# Mutations at the interface of a nanobody and a tetratricopeptide repeat protein

The target is a tetratricopeptide repeat protein from Lysinibacillus.

Target sequence: MKNKAIDTMISGLKEPLTDLEKSSAFIYIGQLYVDLKEYNKASEYFHKGLKIVEHQEFYFSPNFSKIIKIFIKNEELEKATYWLENFKRRIPFDKKFSKTR

Starting nanobody, numbered sequentially along the chain: QVQLQESGGGLVQAGGSLRLSCAASGRTSSIALVGWFRQAPGKEREFVATILLSLGLTYYTDSVKGRFTISRDNAKNTVYLQMNSLKPDDTAVYYCAATERVRDRFSRPEYYDYWGQGTQVTVSS

Modelled complex:
Amino acid sequence: MKNKAIDTMISGLKEPLTDLEKSSAFIYIGQLYVDLKEYNKASEYFHKGLKIVEHQEFYFSPNFSKIIKIFIKNEELEKATYWLENFKRRIPFDKKFSKTR
Amino acid sequence: QVQLQESGGGLVQAGGSLRLSCAASGRTSSIALVGWFRQAPGKEREFVATILLSLGLTYYTDSVKGRFTISRDNAKNTVYLQMNSLKPDDTAVYYCAATERVRDRFSRPEYYDYWGQGTQVTVSS
């Protein structure tokens, strides 16, 4: 069932999407891979999704701390550091980013 | 140019607690990552926990999750390992290690530049 949801999401990426919509889709696929315990694939999709919008404004999500934990679980300390610093720079826009761990 | 000194080891009964300290001296401002490793007799040195000093990110090996907590006191240049619910399998020499680099694969001892002399932790049943 989660593999079918992944296939459906990947199929939907063929549609014309905004960068924010595409990023959200990649992050959702990453979460499905976390549920499957495929942590390398999850990390890949999280990083790709965040890269799409890294210079745009977006609101905090509780999922961002989960993403950092996946990078750490994979011993990808450089990615974890890069994205946590990116999130902390967004605190003036959305103070909830101070909660990212 | 960084020196690390562990303290707080000792003998404790199973179920007990100990708090290890790792005091850093020398050029401590260059330290990025501090880890705890342990080595039981006849075994290889194994990763226990690490903390990234700049951001407070922590990671633990599975066998200690929920029982051990790594923390820091930057004013004292000291990192702590609080060890609760100790088991005989936790018996080992515990080493503090540090590196000046933010490094992937931080569970590998060869990526740490500085090492303490070790402190013995013995957990009796």

All structures and binding outcomes described here come from computation, and none has been measured.

## The binder loops around target E75 and L77

The first variant carries L57P+V102S+R105K. In the starting binder, L57 of CDR2 rests against target L84, while in CDR3, V102 contacts target L77 and R105 shares a backbone hydrogen bond with target E75. This variant is predicted to bind far more weakly than the starting design. It has no reliable modelled complex, so the cause is uncertain, but proline may distort CDR2, and serine is a poor partner for a leucine.

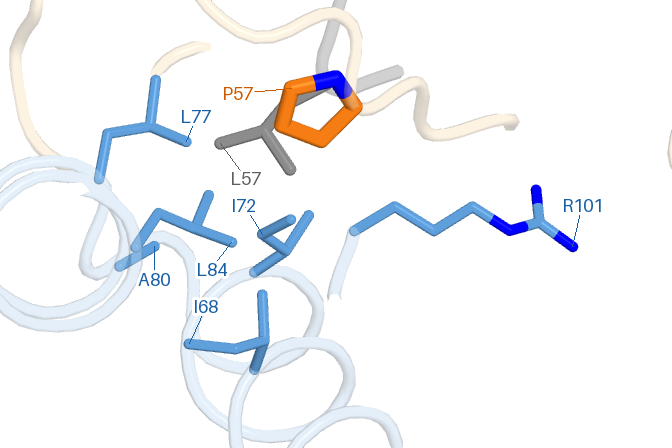
L57P near target I72, A80 and L84, with the old side chain in gray, the new one in orange and target residues in blue. The close-ups each come from a single predicted structure, whose polar contacts are dashed; the text goes by what most predictions agree on, which may be fewer bonds.

L52A+F106G+S107D alters binder L52, which contacts target L77; F106, which lies against target E75 and L77; and S107, which hydrogen-bonds to E75. Predicted affinity falls steeply, and the binder cannot be placed with confidence. Alanine and glycine probably strip away nonpolar contact, while aspartate would bring a negative charge to an acidic loop.

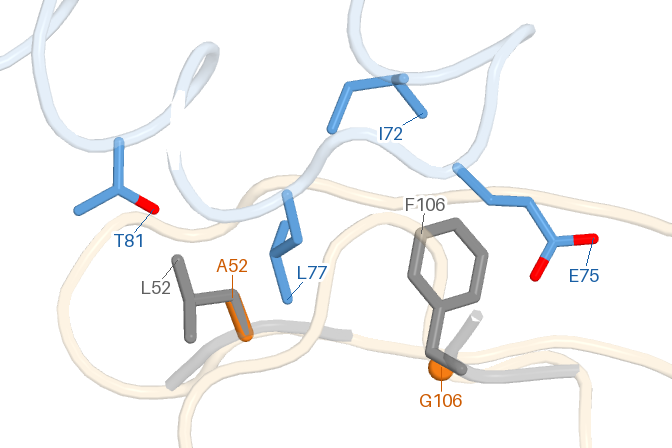
F106G and L52A, laid onto the earlier design's pose, near target I72, E75, L77 and T81.

In Y59M+D104R, the binder gives up a tyrosine that contacts target I72 and K73, and an aspartate that touches target E76 and E78 and hydrogen-bonds to the backbone of L77 and E78. With these mutations the complex is expected to be much weaker, and the starting design stands. No dependable structure emerges. Although arginine complements the nearby glutamates in charge, it may be too long to reproduce the backbone bonds; losing the tyrosine could also contribute.

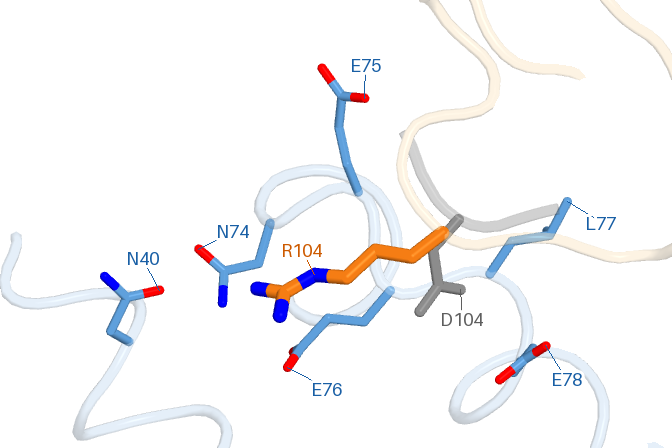
D104R beside target E75, E76, L77 and E78.

L33V+D104N+F106P changes binder L33, a CDR1 contact with target L77; D104, whose charge lies close to that of target E78; and F106, which touches target E75 and L77. Computed affinity increases relative to the starting design, and this variant becomes the best design so far. N104 keeps the bonds to the target backbone and adds one from its own backbone to E78. P106 stays against E75, which binder Y59 now also reaches, while V33 only grazes L77 and binder L52 leaves it. Asparagine plausibly preserves the aspartate's fit without its repulsion, and proline may stiffen the loop, but their contributions cannot be separated.

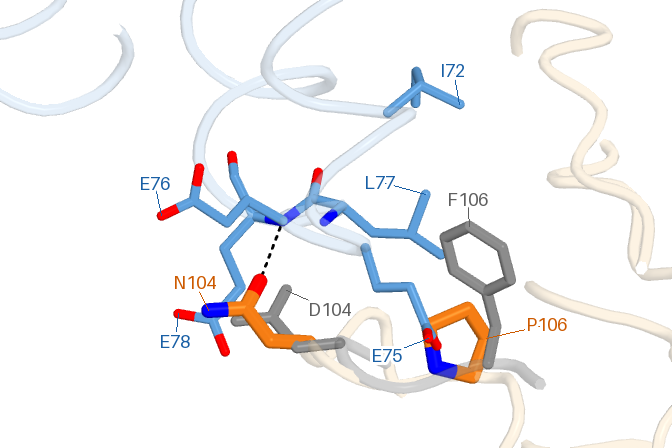
D104N and F106P near target I72 and E75 through E78.

## CDR3 and the flanking helical surface

On this new background, L55D+P106F+Y112W changes binder L55, which lies on target T81 and L84; P106, which meets target E75; and Y112, which has no lasting contact. The predicted effect on affinity is strongly detrimental, and no binding mode is well defined. Forcing a carboxylate against the leucine of the target helix is one likely cost, and the loss of proline may be another.

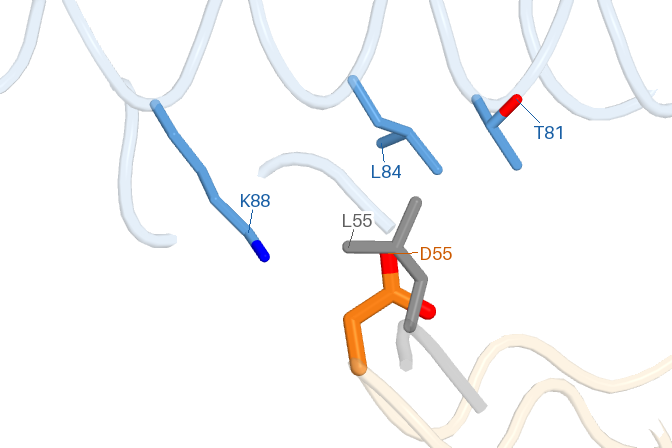
L55D facing target T81, L84 and K88.

R103E+P106V replaces binder R103, which just brushes target L77 and E78, and the proline beside target E75. The variant is expected to bind much less well than the best design so far. Its position on the target is unresolved, but glutamate could repel E78, and valine would relax the backbone constraint that proline imposes.

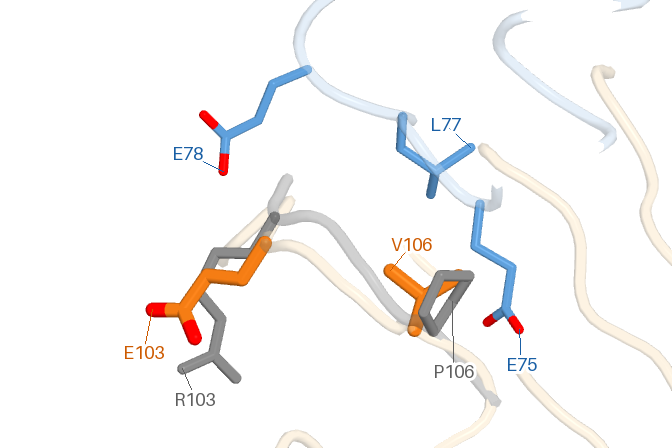
P106V and R103E, laid onto the earlier design's pose, with target E75, L77 and E78.

R105Y+S107Y puts tyrosines at two hydrogen-bonding positions: binder R105 bonds to the backbone of target N74 and E75, and S107 holds E75 through both backbone and side chain. Predicted affinity drops sharply. Y105 merely leans on E75, Y107 makes no persistent contact, and the binder shifts, rearranging its CDR2 contacts. The large rings apparently cannot sustain the close hydrogen bonding around E75, at least in combination.

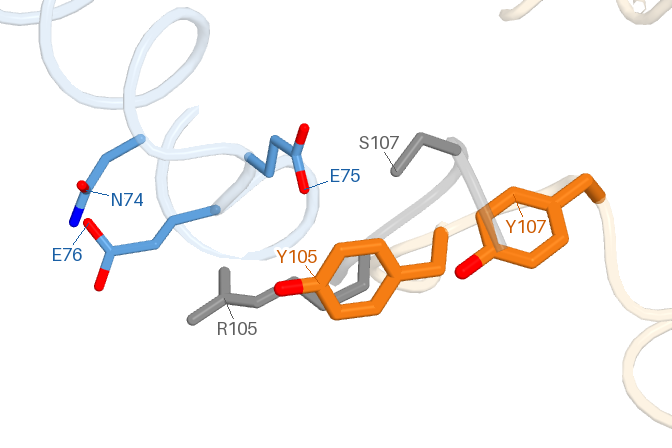
R105Y and S107Y alongside target N74, E75 and E76.

V102F+R103K enlarges the binder valine that contacts target L77 and exchanges the arginine at the edge of target L77 and E78. Once these mutations are introduced, the modelled complex is far weaker and has no trustworthy geometry. Since lysine retains the charge, crowding by phenylalanine is the simpler explanation, though neither mutation is tested alone.

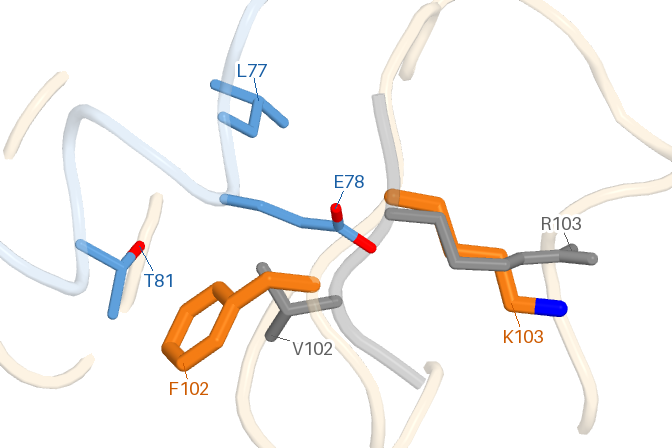
V102F and R103K near target L77, E78 and T81.

N104K+R105K+Y111M affects binder N104, bonded to the backbone of target L77 and E78; R105, bonded to that of target N74 and E75; and Y111, which skims L77. Computed affinity is greatly decreased relative to the best design so far, and no clear docking is found. As with arginine earlier, a long cationic side chain at 104 may be unable to replace short-range hydrogen bonds.

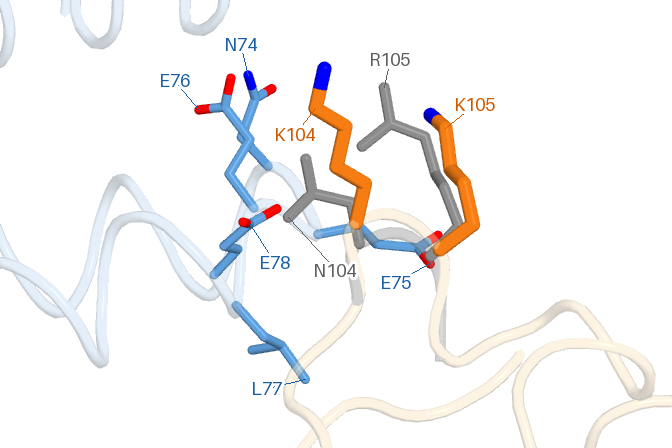
N104K and R105K along target N74 through E78.

## CDR2 on the helices and CDR3 at target E75

L52P+L57E+P106R replaces binder L52, now against target T81; L57, which nestles among target I72, A80 and L84; and P106, next to target E75. The expected effect on binding is severely unfavorable. Without a credible complex the reasons remain conjectural, but glutamate suits that nonpolar patch poorly, and adding one proline while removing another could reshape both loops.

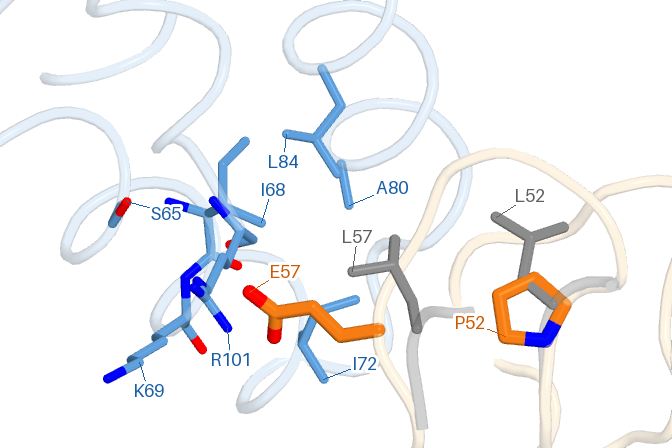
L57E and L52P, laid onto the earlier design's pose, near target I68, I72, A80 and L84.

L52H+R105K+E110D changes the binder leucine on target T81, the arginine bonded to target N74 and E75, and E110, which has no regular partner. The variant is predicted to bind more strongly than the best design so far, and all three mutations are carried forward. H52 touches T81 only lightly, K105 loses the N74 bond but keeps the backbone bond with E75 and lies against that residue, and D110 remains out of contact. These contacts do not clearly explain the gain, although lysine may fit better beside the glutamate.

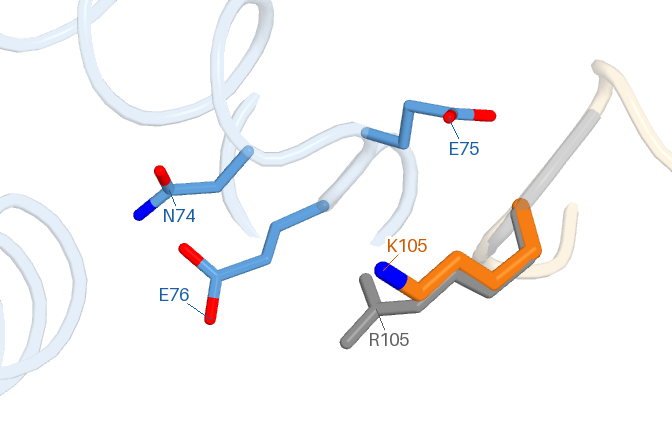
R105K next to target N74, E75 and E76.

T99A+P106V+Y111R involves binder T99, which has no stable contact; P106, which now meets both target E75 and L77; and Y111, at the fringe of L77. Predicted affinity goes down markedly. A99 and R111 do not engage the target, and V106 keeps only L77. Despite some new contacts elsewhere, binder N104 loses its backbone bond to target E78, and K105 no longer lies against E75. Removing proline may therefore unsettle the neighboring CDR3 residues.

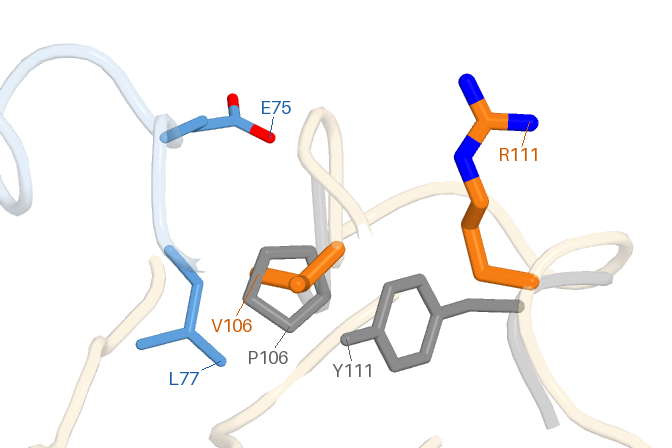
P106V and Y111R with target E75 and L77.

L55Q+L57F+K105Y alters binder L55, which spans target T81, L84, E85 and K88; L57, on target I72, A80 and L84; and K105, at target E75. With these changes the predicted complex is much weaker. Q55 hydrogen-bonds to K88 but otherwise retains only L84, F57 additionally reaches target L77, and Y105 keeps the lysine's contacts. Binder H52 gains a bond to T81, while the bond from the N104 backbone to target E78 disappears. The new interactions seemingly do not repay that loss and the reduced coverage of the helix.

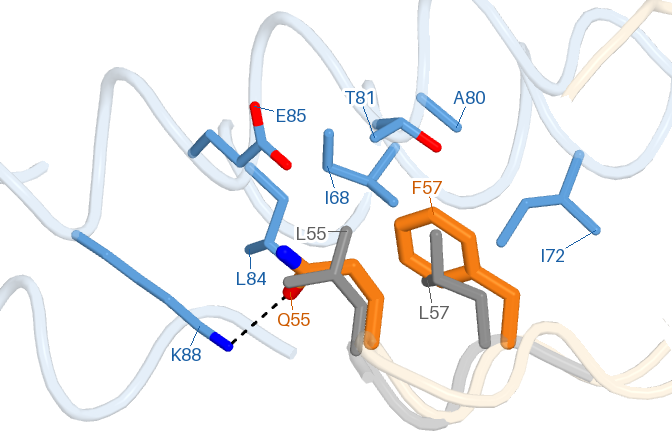
L57F and L55Q against target I72, A80, T81, L84, E85 and K88.

L57Y+Y59V replaces the binder leucine on target I72, A80 and L84, and the tyrosine that contacts I72 and hydrogen-bonds to target E75. Modelled affinity is lower than that of the best design so far, though less drastically than in the preceding variant. Y57 bonds to target T81 but leaves A80, and V59 touches only target L77. Binder K105 gains a salt bridge with E75, yet N104 and S107 each lose a backbone hydrogen bond. This suggests that changes in CDR2 can disturb the seating of CDR3.

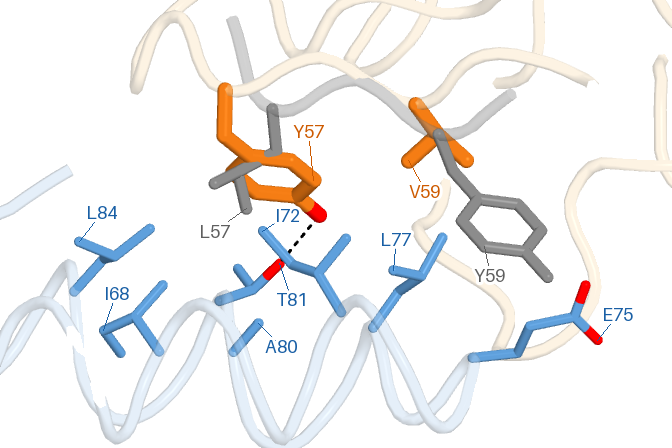
L57Y and Y59V among target I72, E75, L77, A80, T81 and L84.

## Target L77 and its surroundings

V33L+P106F restores two starting residues, replacing binder V33, which scarcely reaches target L77, and P106, which contacts target E75 and L77. The computed effect on affinity is highly detrimental. L33 regains L77 and F106 touches both of the proline's partners, but the backbone bonds from binder N104 to target E78 and from S107 to E75 are lost. N104 alone thus appears insufficient: the smaller residues at one or both positions probably help the loop align.

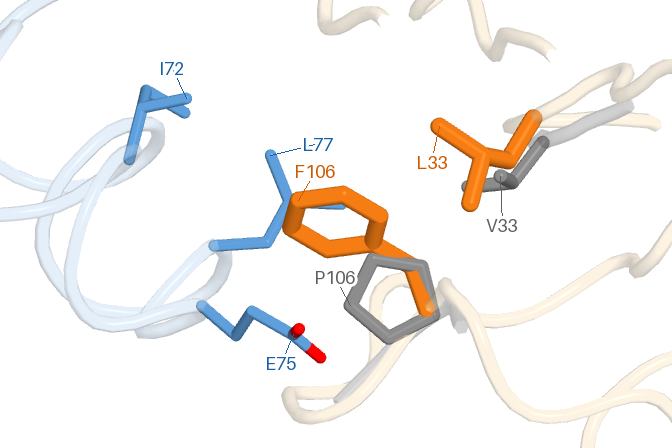
P106F and V33L near target I72, E75 and L77.

R103K+N104H+Y111M changes binder R103 and Y111, both marginal contacts of target L77, together with N104, which touches target E76 and E78 and bonds to the adjoining backbone. The variant is expected to show far weaker binding than the best design so far. No convincing complex results. Histidine can form hydrogen bonds, but its ring may not fit where the small amide does.

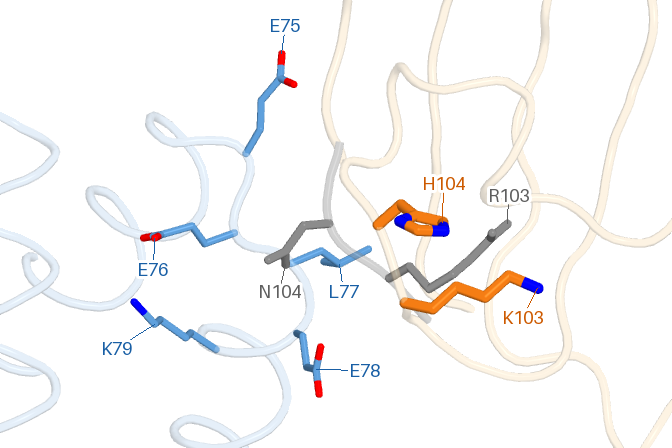
N104H and R103K beside target E75 through K79.

H52V+L55D+K105G replaces binder H52, lightly touching target T81; L55, on the target helix from T81 to K88; and K105, against target E75. Predicted affinity declines greatly. V52 only grazes the target, and G105 keeps the backbone bond but has no side chain to lay against E75. D55 retains just target L84 and sits near the like charge of E85. Repulsion and lost packing probably act together.

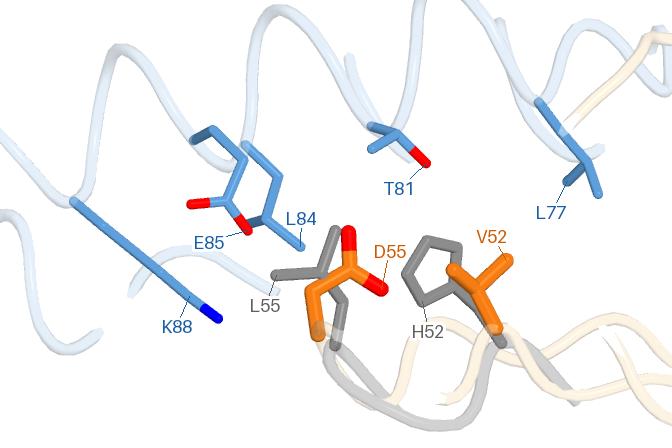
L55D and H52V facing target L77, T81, L84, E85 and K88.

T28A+Y111R changes binder T28, a CDR1 residue with no consistent target contact, and Y111, which brushes target L77. When these mutations are introduced, the modelled complex is tighter, and the variant becomes the best design so far. Neither new residue contacts the target steadily, so the contacts leave the gain unexplained; long-range attraction between arginine and the acidic site is one possibility. The result also suggests that Y111R was not itself the main liability in T99A+P106V+Y111R.

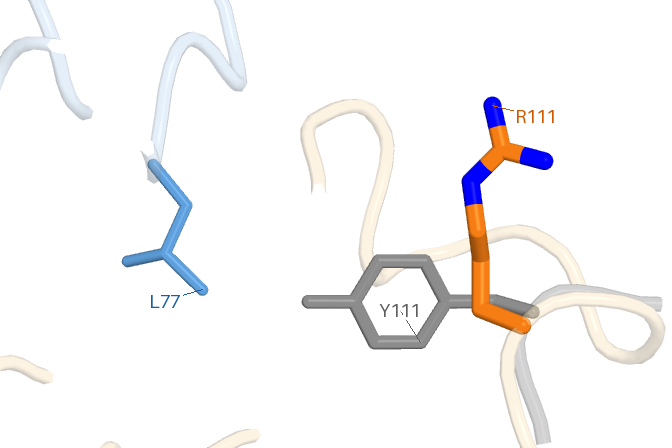
Y111R in relation to target L77.

## The interface as a whole

The best design overall carries T28A+L33V+L52H+D104N+R105K+F106P+E110D+Y111R. It has a confidently modelled interface and is predicted to bind far better than the starting nanobody.

Final sequence: QVQLQESGGGLVQAGGSLRLSCAASGRASSIAVVGWFRQAPGKEREFVATIHLSLGLTYYTDSVKGRFTISRDNAKNTVYLQMNSLKPDDTAVYYCAATERVRNKPSRPDRYDYWGQGTQVTVSS

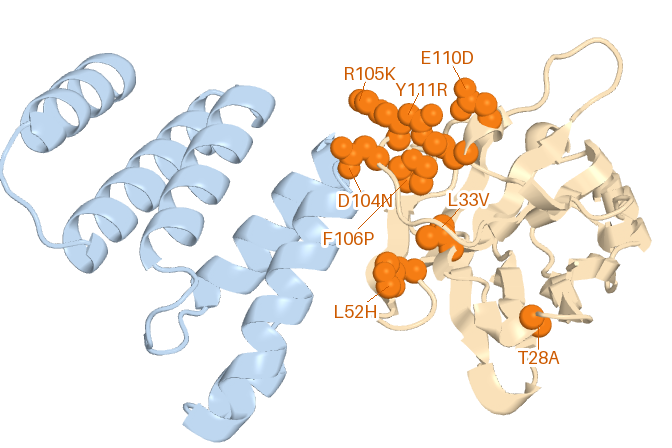
The whole final complex, with the target in pale blue, the binder in pale orange and side chains that differ from the start as orange spheres.

The predictions favor a CDR3 that hydrogen-bonds closely to target E75 through E78. Binder position 104 is best served by a short, neutral asparagine that reaches the target backbone, 106 by proline against E75 and L77, and 107 by a small serine that bonds to E75. Position 105 contributes a backbone bond, with lysine also lying along E75, and a compact valine at 102 covers L77.

On the target helices, the predictions favor nonpolar packing by CDR2: binder L55 across target T81, L84, E85 and K88, binder L57 among target I72, A80 and L84, and the ring of binder Y59 against target I72 and E75. In the final model, binder H52 adds a hydrogen bond to target T81.

Because every variant combines mutations, preferences at single positions remain inferences. With that limit, the predictions argue against acidic residues at binder positions 55, 57, 103 and 107, bulky ones at 102, 104 and 107, proline in CDR2, and replacement of P106. Even on this acidic surface, they favor preserving the CDR3 hydrogen bonds over adding a positive charge or a salt bridge at their expense.